## Starting design

The target was small ubiquitin-related modifier (SUMO), and the binder was a nanobody.

Target sequence: MSDTETKPSSQDGGDKKDGEYIKLKVIGQDSSEIHFKVKMTTHLKKLKESYSQRQGVPASTLRFLFEGQRIADNQTPKELGMEDEDVIEVYQEQTGGFWNH

Starting nanobody: EVQLVESGGGLVQPGGSLTLSCAASGFTFSSYNMAWYRQAPGKKRELVAYIDDDGMEYYMKSVKGRFTISRDNAKNSVYLQMNSLRAEDTAVYYCAADESGYYNTYWGQGTLVTVSS

Predicted starting complex, target first:
């Protein structure tokens, strides 16, 4: 029971448990490195959209991987077991499947 | 009417610190994502730091660990704490606001930061 500091306050989960933030690194194929600080309960769609908007491409053209697994829009860092300084790798989305390189 | 008014720019020595502030009005501040961009002469404007309505923060690599974005929803303000400043941080810094799910951006007029120049 992480710290048992579940405050009854309704501010974003009491700023201890579900409101806790982690720092993630997002690394693109060009070795660019972007640093995010997100809540453990944030749907990662927000990170994917923010990253994609900053790269100037639609999010649908990119795939985001954590430990080799695709991150779905509705997943959260908490659900994926992410920890501080974990890495999200970004690749070009594969469509059609013929030219993977 | 949307207004974003930056302040806090100035001349500072390398290694020094500045705090930029942006006062916002004309929209529901707590529902907006806030950002600091910068533009050096002859360069493209680049996102420096960003904080969404849920508190997610984003930093370009060159400022991570030196710059911190924060917001105060009670004061309708966003801040950029800049530490360990370098000559390459010299630029006009712009406050920006966008709304989740919308791609239009509101811009401030900018505040100049000069490091050792």
């Amino acid at each position: 029971m992480s710290d048992t500091e579940t405050k009854p306050s309704s501010q974003d989960g009491g700023d201890k448990k579900d409101g806790e933030y982690i720092k993630l690194k997002v690394i693109g194929q060009d070795s660019s490195e972007i640093h995010f600080k997100v809540k453990m309960t944030t749907h990662l769609k927000k990170l994917k959209e923010s990253y994609s908007q900053r790269q100037g491409v639609p999010a649908s053209t990119l795939r985001f991987l954590f430990e080799g697994q695709r991150i779905a829009d509705n997943q959260t860092p908490k659900e994926l077991g992410m920890e501080d300084e974990d890495v999200i790798e970004v690749y070009q989305e594969q469509t059609g499947g013929f030219w993977n390189h | 009417e949307v207004q974003l008014v930056e302040s806090g720019g100035g001349l500072v020595q390398p290694g020094g610190s500045l705090t930029l502030s942006c006062a916002a009005s004309g929209f529901t501040f707590s529902s907006y994502n806030m950002a600091w961009y910068r533009q050096a002469p002859g360069k493209k404007r680049e996102l420096v730091a960003y904080i969404d309505d849920d508190g997610m923060e984003y930093y370009m690599k060159s400022v991570k660990g030196r710059f911190t974005i924060s917001r105060d929803n009670a004061k309708n303000s966003v801040y950029l704490q800049m530490n360990s400043l370098r000559a390459e941080d010299t630029a006009v810094y712009y406050c920006a606001a966008d709304e989740s799910g919308y791609y239009n951006t509101y811009w401030g007029q900018g505040t100049l930061v000069t490091v050792s120049s």

All structures and outcomes here came from prediction, and no affinity was measured. Numbering is sequential along each chain rather than by an antibody scheme, and residues belong to the binder unless marked as the target's.

In the starting model, CDR2 lay along a target strand, with backbone hydrogen bonds from E57 to target K37 and from Y59 to target H35. M56 and Y58 reached between that strand and the neighbouring helix. D52, D53 and D54 all formed salt bridges with target K46, while E57 paired with target K37 and D98 with target R54. In CDR3, Y103 rested against target Q53. The framework also took part, with L47 against target R54, K64 against target H35 and K61 paired with target E33.

Each trial was compared with the parent sequence, the best design up to that point.

## Trial 1: Y59N

The predicted interface for Y59N was worse than that of the parent sequence. Y59 had bonded to target H35 through its backbone, and the variant could not be placed reliably. Asparagine offers the same backbone groups, so that bond did not explain the loss.

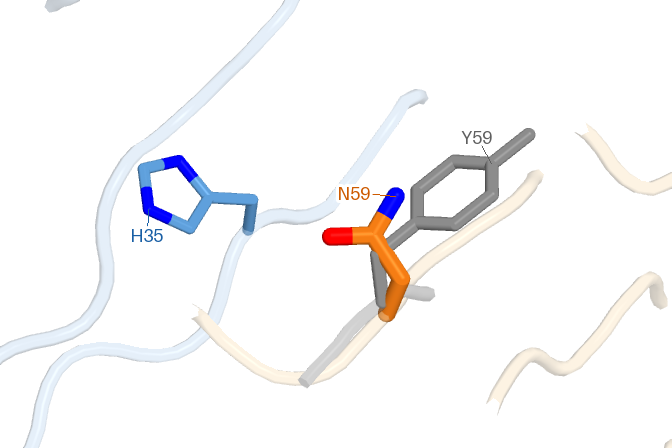
Y59N overlaid on the parent pose near target H35, with the old side chain gray, the new one orange and the target residue blue. Here and below, any dashes link polar atoms that lie close in one sampled model; the text goes by what most predictions agree on, which may be fewer bonds.

## Trial 2: M56I/Y103T

M56I/Y103T weakened the modelled interaction. M56 had nestled among target F36, V38, K46 and L47, and Y103 had met target Q53. No dependable pose emerged afterwards. Branched isoleucine may have fitted less well than flexible methionine, or threonine may have lacked reach.

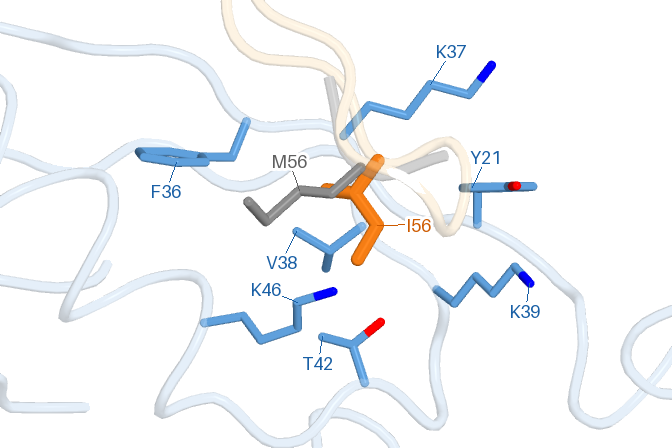
M56I overlaid on the parent pose, with target residues including F36, V38 and K46.

## Trial 3: S100M

The S100M variant was expected to bind less tightly than the parent sequence. S100, in CDR3, had no consistent target contact, and the variant's placement was uncertain, so the contacts offered no explanation.

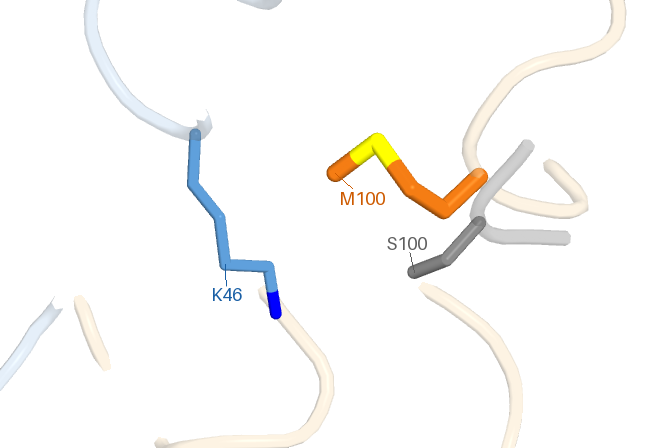
S100M overlaid on the parent pose, with target K46.

## Trial 4: E57D/Y58M

With E57D/Y58M in place, predicted binding was about the same as for the parent sequence. The shorter D57 kept the backbone bond and packing with target K37 but lost the salt bridge. M58 covered target I34, F36 and R54, as tyrosine had. Elsewhere, K61 gained a backbone bond with target E33, and K64 came close to the like-charged target K23. Gains and losses may have cancelled, and neither change was kept.

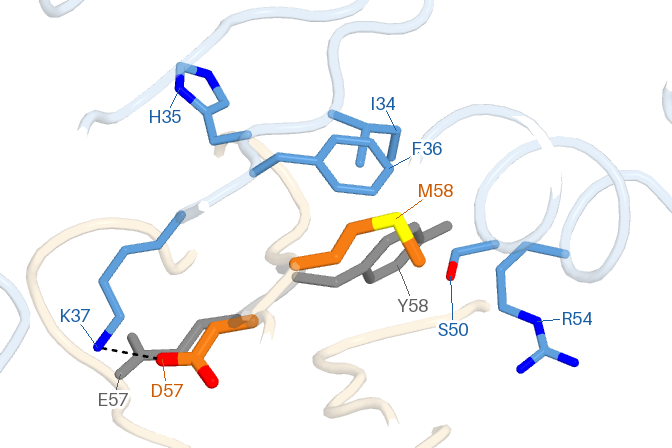
E57D and Y58M, with target residues including I34, F36, K37 and R54.

## Trial 5: D52W/Y58F

After D52W/Y58F, the binder was predicted to bind more loosely. Tryptophan removed one of the acids around target K46, and phenylalanine removed the hydroxyl from the ring lying against target I34, F36 and R54. The variant had no trustworthy pose. Trading charge for bulk beside the lysine was a plausible cause, though neither change was tested alone.

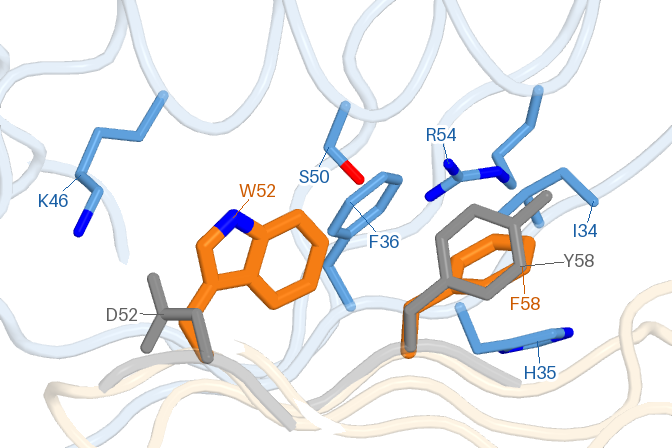
D52W and Y58F overlaid on the parent pose, with target residues including I34, F36, K46 and R54.

## Trial 6: E57M/S100R

The computed interface for E57M/S100R was poorer than that of the parent sequence. Methionine could not replace the salt bridge from E57 to target K37, and arginine added positive charge at a position that had made no regular contact. Either might have suited this basic surface badly, but the new contacts could not be established.

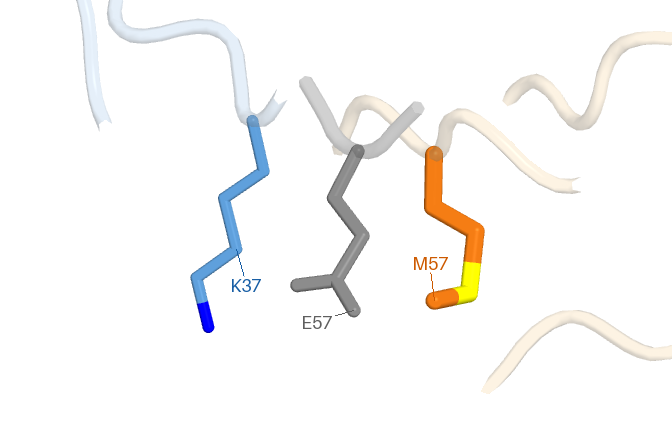
E57M, with target K37.

## Trial 7: E57D

E57D alone weakened the predicted interaction. The charge was preserved, yet the binder no longer settled into a clear pose, perhaps because aspartate reached target K37 less easily. Since the same change had been tolerated alongside Y58M in trial 4, methionine at 58 appeared to have compensated there.

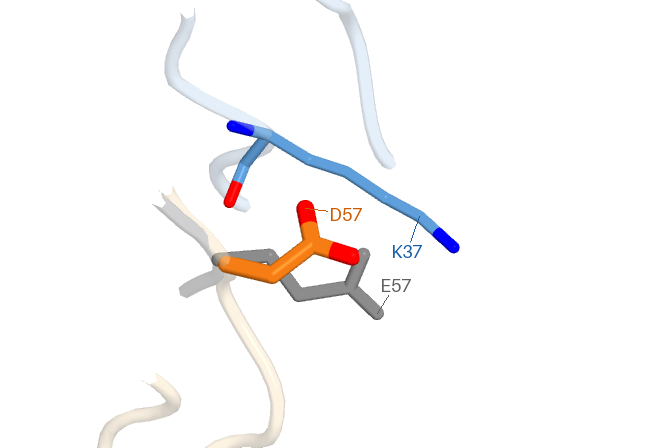
E57D overlaid on the parent pose, with target K37.

## Trial 8: E57H/D98Y

The E57H/D98Y variant was expected to hold the target less tightly than the parent sequence. It gave up the acids that had paired with target K37 and R54, and its position on the target was unresolved. Lost charge complementarity was a reasonable explanation, with each change's share unknown.

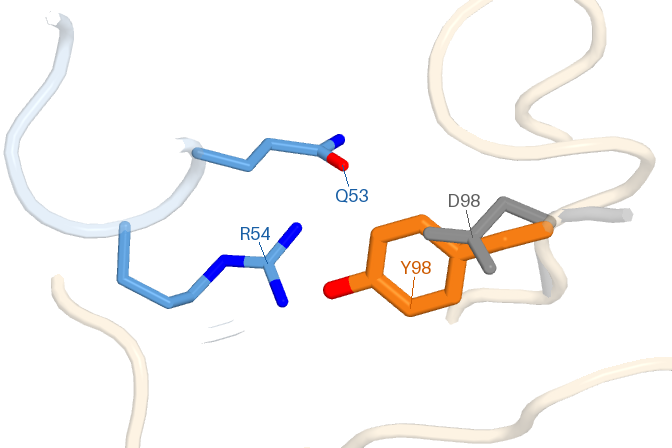
D98Y overlaid on the parent pose, with target Q53 and R54.

## Trial 9: S100Q

With S100Q in place, modelled binding was weaker than for the parent sequence. Serine had no lasting contact to lose, and the variant gave no reliable structure. Together with S100M, this hinted that long side chains fitted poorly in this part of CDR3.

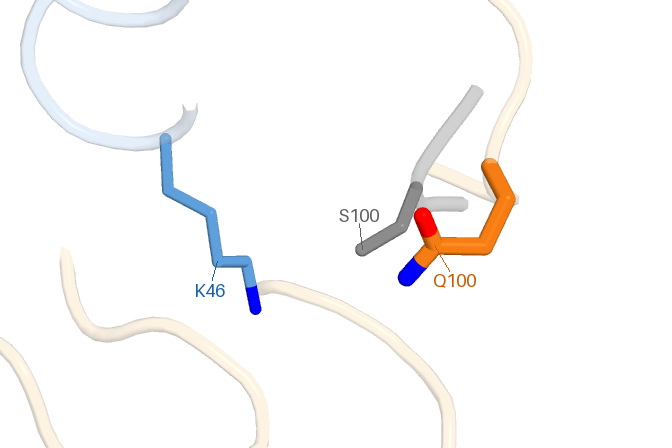
S100Q overlaid on the parent pose, with target K46.

## Trial 10: G55S/M56E

After G55S/M56E, predicted binding was looser. G55 had only grazed target Y21 and K37, whereas M56 had occupied the largely hydrophobic patch at target F36, V38 and L47. The variant could not be positioned with confidence. Burying a carboxylate there would probably be costly, although losing glycine's backbone freedom could also have mattered.

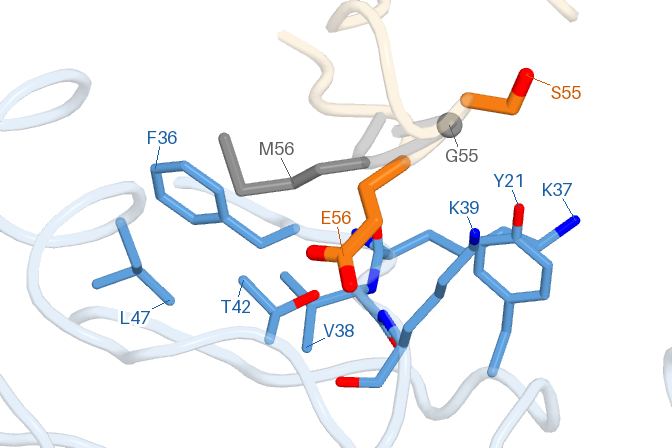
G55S and M56E overlaid on the parent pose, with target residues including Y21, F36, V38 and L47.

## Trial 11: Y59R

The predicted interface for Y59R fell below that of the parent sequence. As with asparagine, no clear pose remained in which to check the backbone bond to target H35. The tyrosine ring may have helped support the paired strand, something the contacts alone did not show.

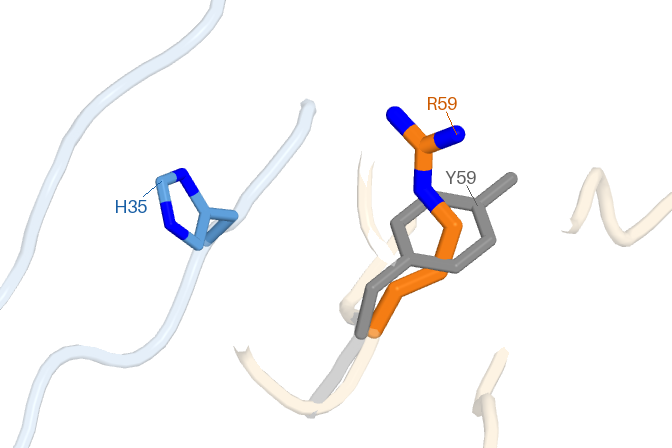
Y59R overlaid on the parent pose, with target H35.

## Trial 12: Y50Q/Y59N

Y50Q/Y59N weakened the computed interaction. Y50, in CDR2, had brushed target S50 and R54, and Y59 had paired with target H35. The new arrangement was uncertain. Because Y59N had already been unfavourable alone, the result said little about Y50Q.

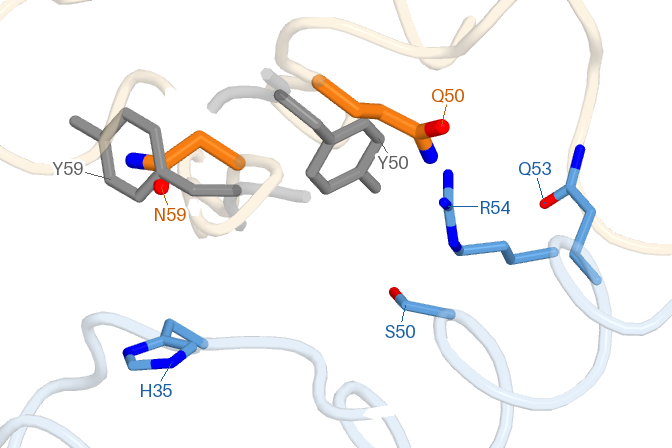
Y50Q and Y59N, with target H35, S50, Q53 and R54.

## Trial 13: E99Q

The E99Q variant was expected to bind more tightly than the parent sequence. E99, in CDR3, had made no persistent contact, while Q99 lightly touched target Q53. That touch seemed too small to be the whole explanation, but a neutral amide may have let the loop settle nearer the helix. E99Q was carried forward.

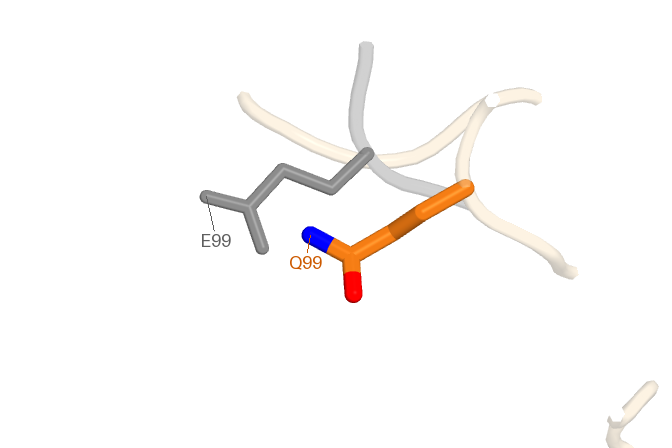
E99Q, with no target residue close enough to draw.

## Trial 14: T105P

With T105P in place, predicted binding roughly matched that of the new parent sequence. Neither threonine nor proline engaged the target consistently from this CDR3 position, and the loop apparently tolerated the stiffer backbone. T105 was retained.

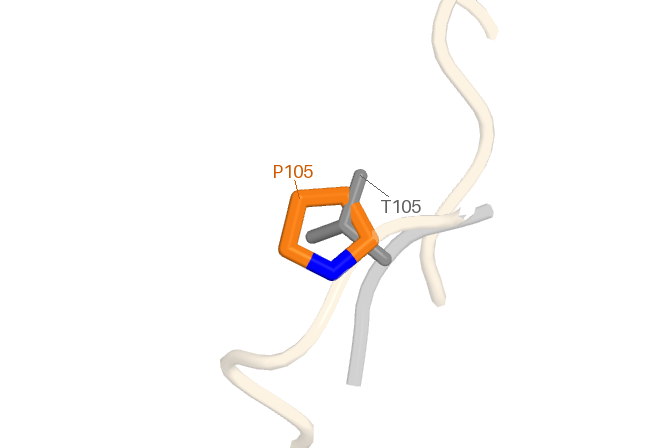
T105P, with no target residue near enough to show.

## Trial 15: S100G/G101S

After S100G/G101S, the binder was predicted to bind far more loosely. In the parent sequence, S100 had skimmed target Q53 and the G101 backbone had hydrogen-bonded to it. The variant had no dependable pose. Moving the glycine by one position may have disrupted the turn that presented this backbone to the helix.

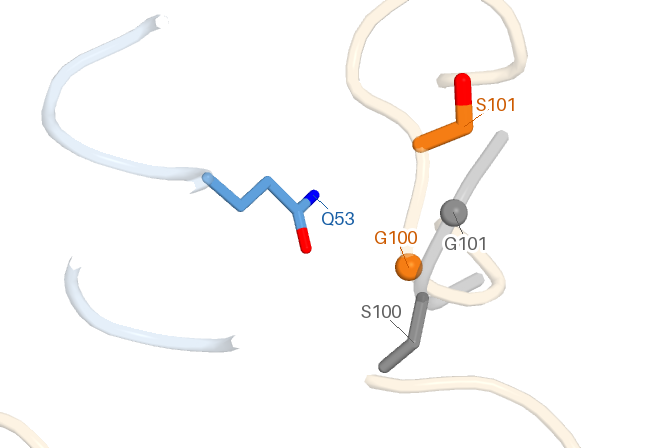
S100G and G101S, with target Q53.

## Trial 16: Y58M/N104D

The computed interface for Y58M/N104D was far better than that of the parent sequence. M58 kept tyrosine's contacts with target I34, F36 and R54 and added target S50, suggesting that a flexible chain fitted the groove more closely than a rigid ring. Position 104 in CDR3 had no stable contact before or after, although its new negative charge might have helped at a distance. The credit could not be divided, and both changes were carried forward.

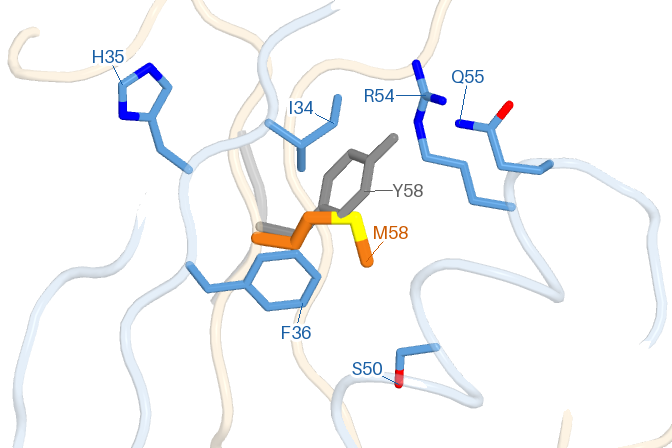
Y58M, with target residues including I34, F36, S50 and R54.

## Trial 17: M58Y/Y102S

M58Y/Y102S greatly weakened the modelled interaction. Restoring tyrosine at 58 lost the contact with target S50. S102 preserved the backbone bond to target Q53, and D98 gained a hydrogen bond to the same residue. The result fitted a preference for methionine at 58, but losing the Y102 ring could also have contributed.

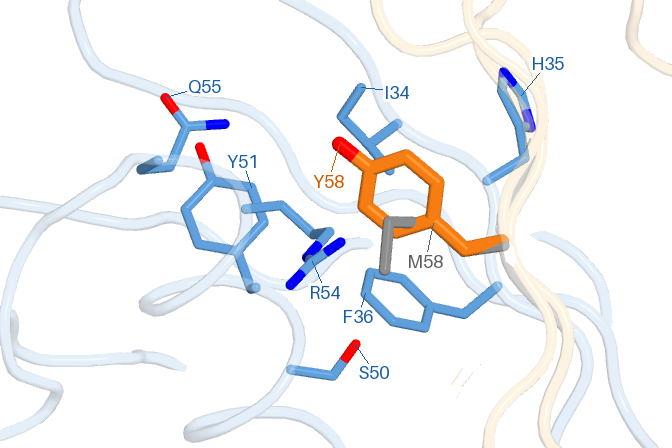
M58Y, with target residues including I34, F36, S50 and R54.

## Trial 18: E57Y

The E57Y variant was expected to bind much less tightly than the parent sequence. E57 had lain against target K37 and bonded to its backbone, although this parent's model showed no salt bridge between them. With tyrosine, no reliable placement was found. A bulky neutral ring probably suited the lysine less well than a flexible acid.

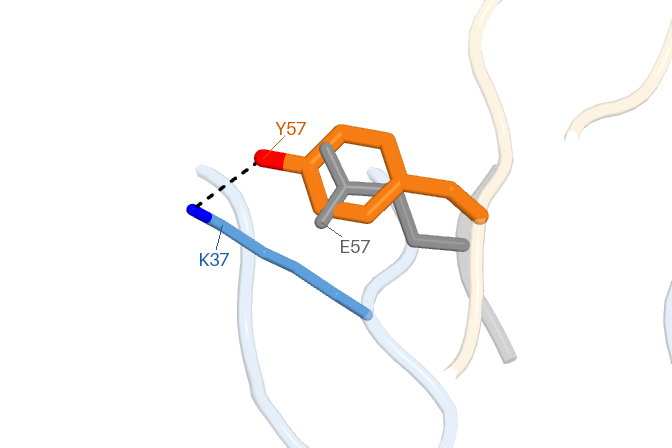
E57Y, with target K37.

## Trial 19: Y50Q/S100T

With Y50Q/S100T in place, predicted binding was stronger than for the parent sequence. Y50 had leaned against target S50, whereas Q50 hydrogen-bonded to it, giving the serine a polar partner. S100 had only brushed target Q53, while T100, larger by a methyl group, packed against target E49. D98 also gained a hydrogen bond to target Q53. Either change could have brought the gain, and both were kept.

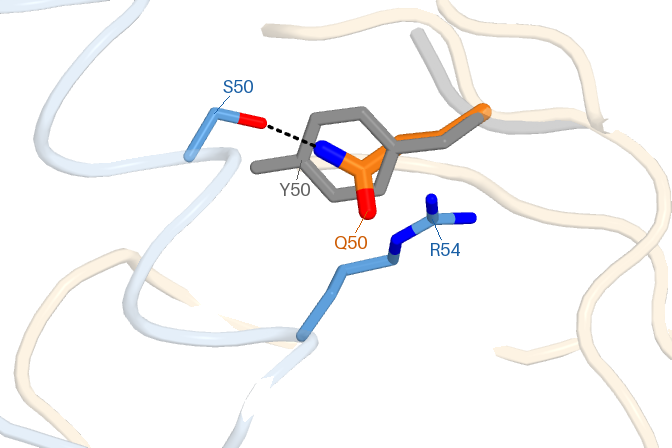
Y50Q, with target S50 and R54.

## Final design

The best design was Y50Q/Y58M/E99Q/S100T/N104D. Its interface was modelled with confidence and was predicted to be far better than the starting one.

Final sequence: EVQLVESGGGLVQPGGSLTLSCAASGFTFSSYNMAWYRQAPGKKRELVAQIDDDGMEMYMKSVKGRFTISRDNAKNSVYLQMNSLRAEDTAVYYCAADQTGYYDTYWGQGTLVTVSS

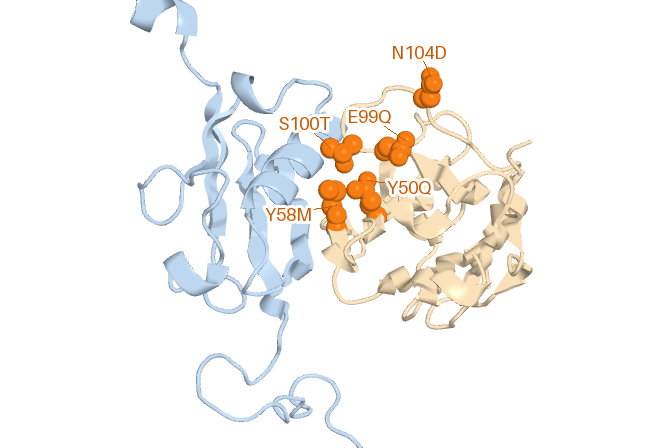
The final complex, with the target pale blue, the binder pale orange and the side chains that differ from the start as orange spheres.

## What the target wanted

The predictions favoured a CDR2 that paired its backbone with target H35 and K37 and placed flexible hydrophobic side chains, M56 and M58, between strand and helix. Glutamate at 57 and tyrosine at 59 were never bettered. Complementary charges surrounded this core: D52, D53 and D54 at target K46, E57 at target K37, and K61 and K64 at target E33 and E85, respectively.

Along the helix, the favoured design used mainly polar contacts. Q50 bonded to target S50, compact T100 met target E49, and D98 and the backbones of Q99, G101 and Y102 bonded to target Q53. At 99, the neutral amide was preferred to the acid.

The predictions argued against shortening E57 or making it aromatic, replacing Y59 with asparagine or arginine, and putting long side chains at 100. On the less certain evidence of paired changes, they also discouraged branching or charge at 56, removing the acids at 52 or 98, and moving the glycine from 101.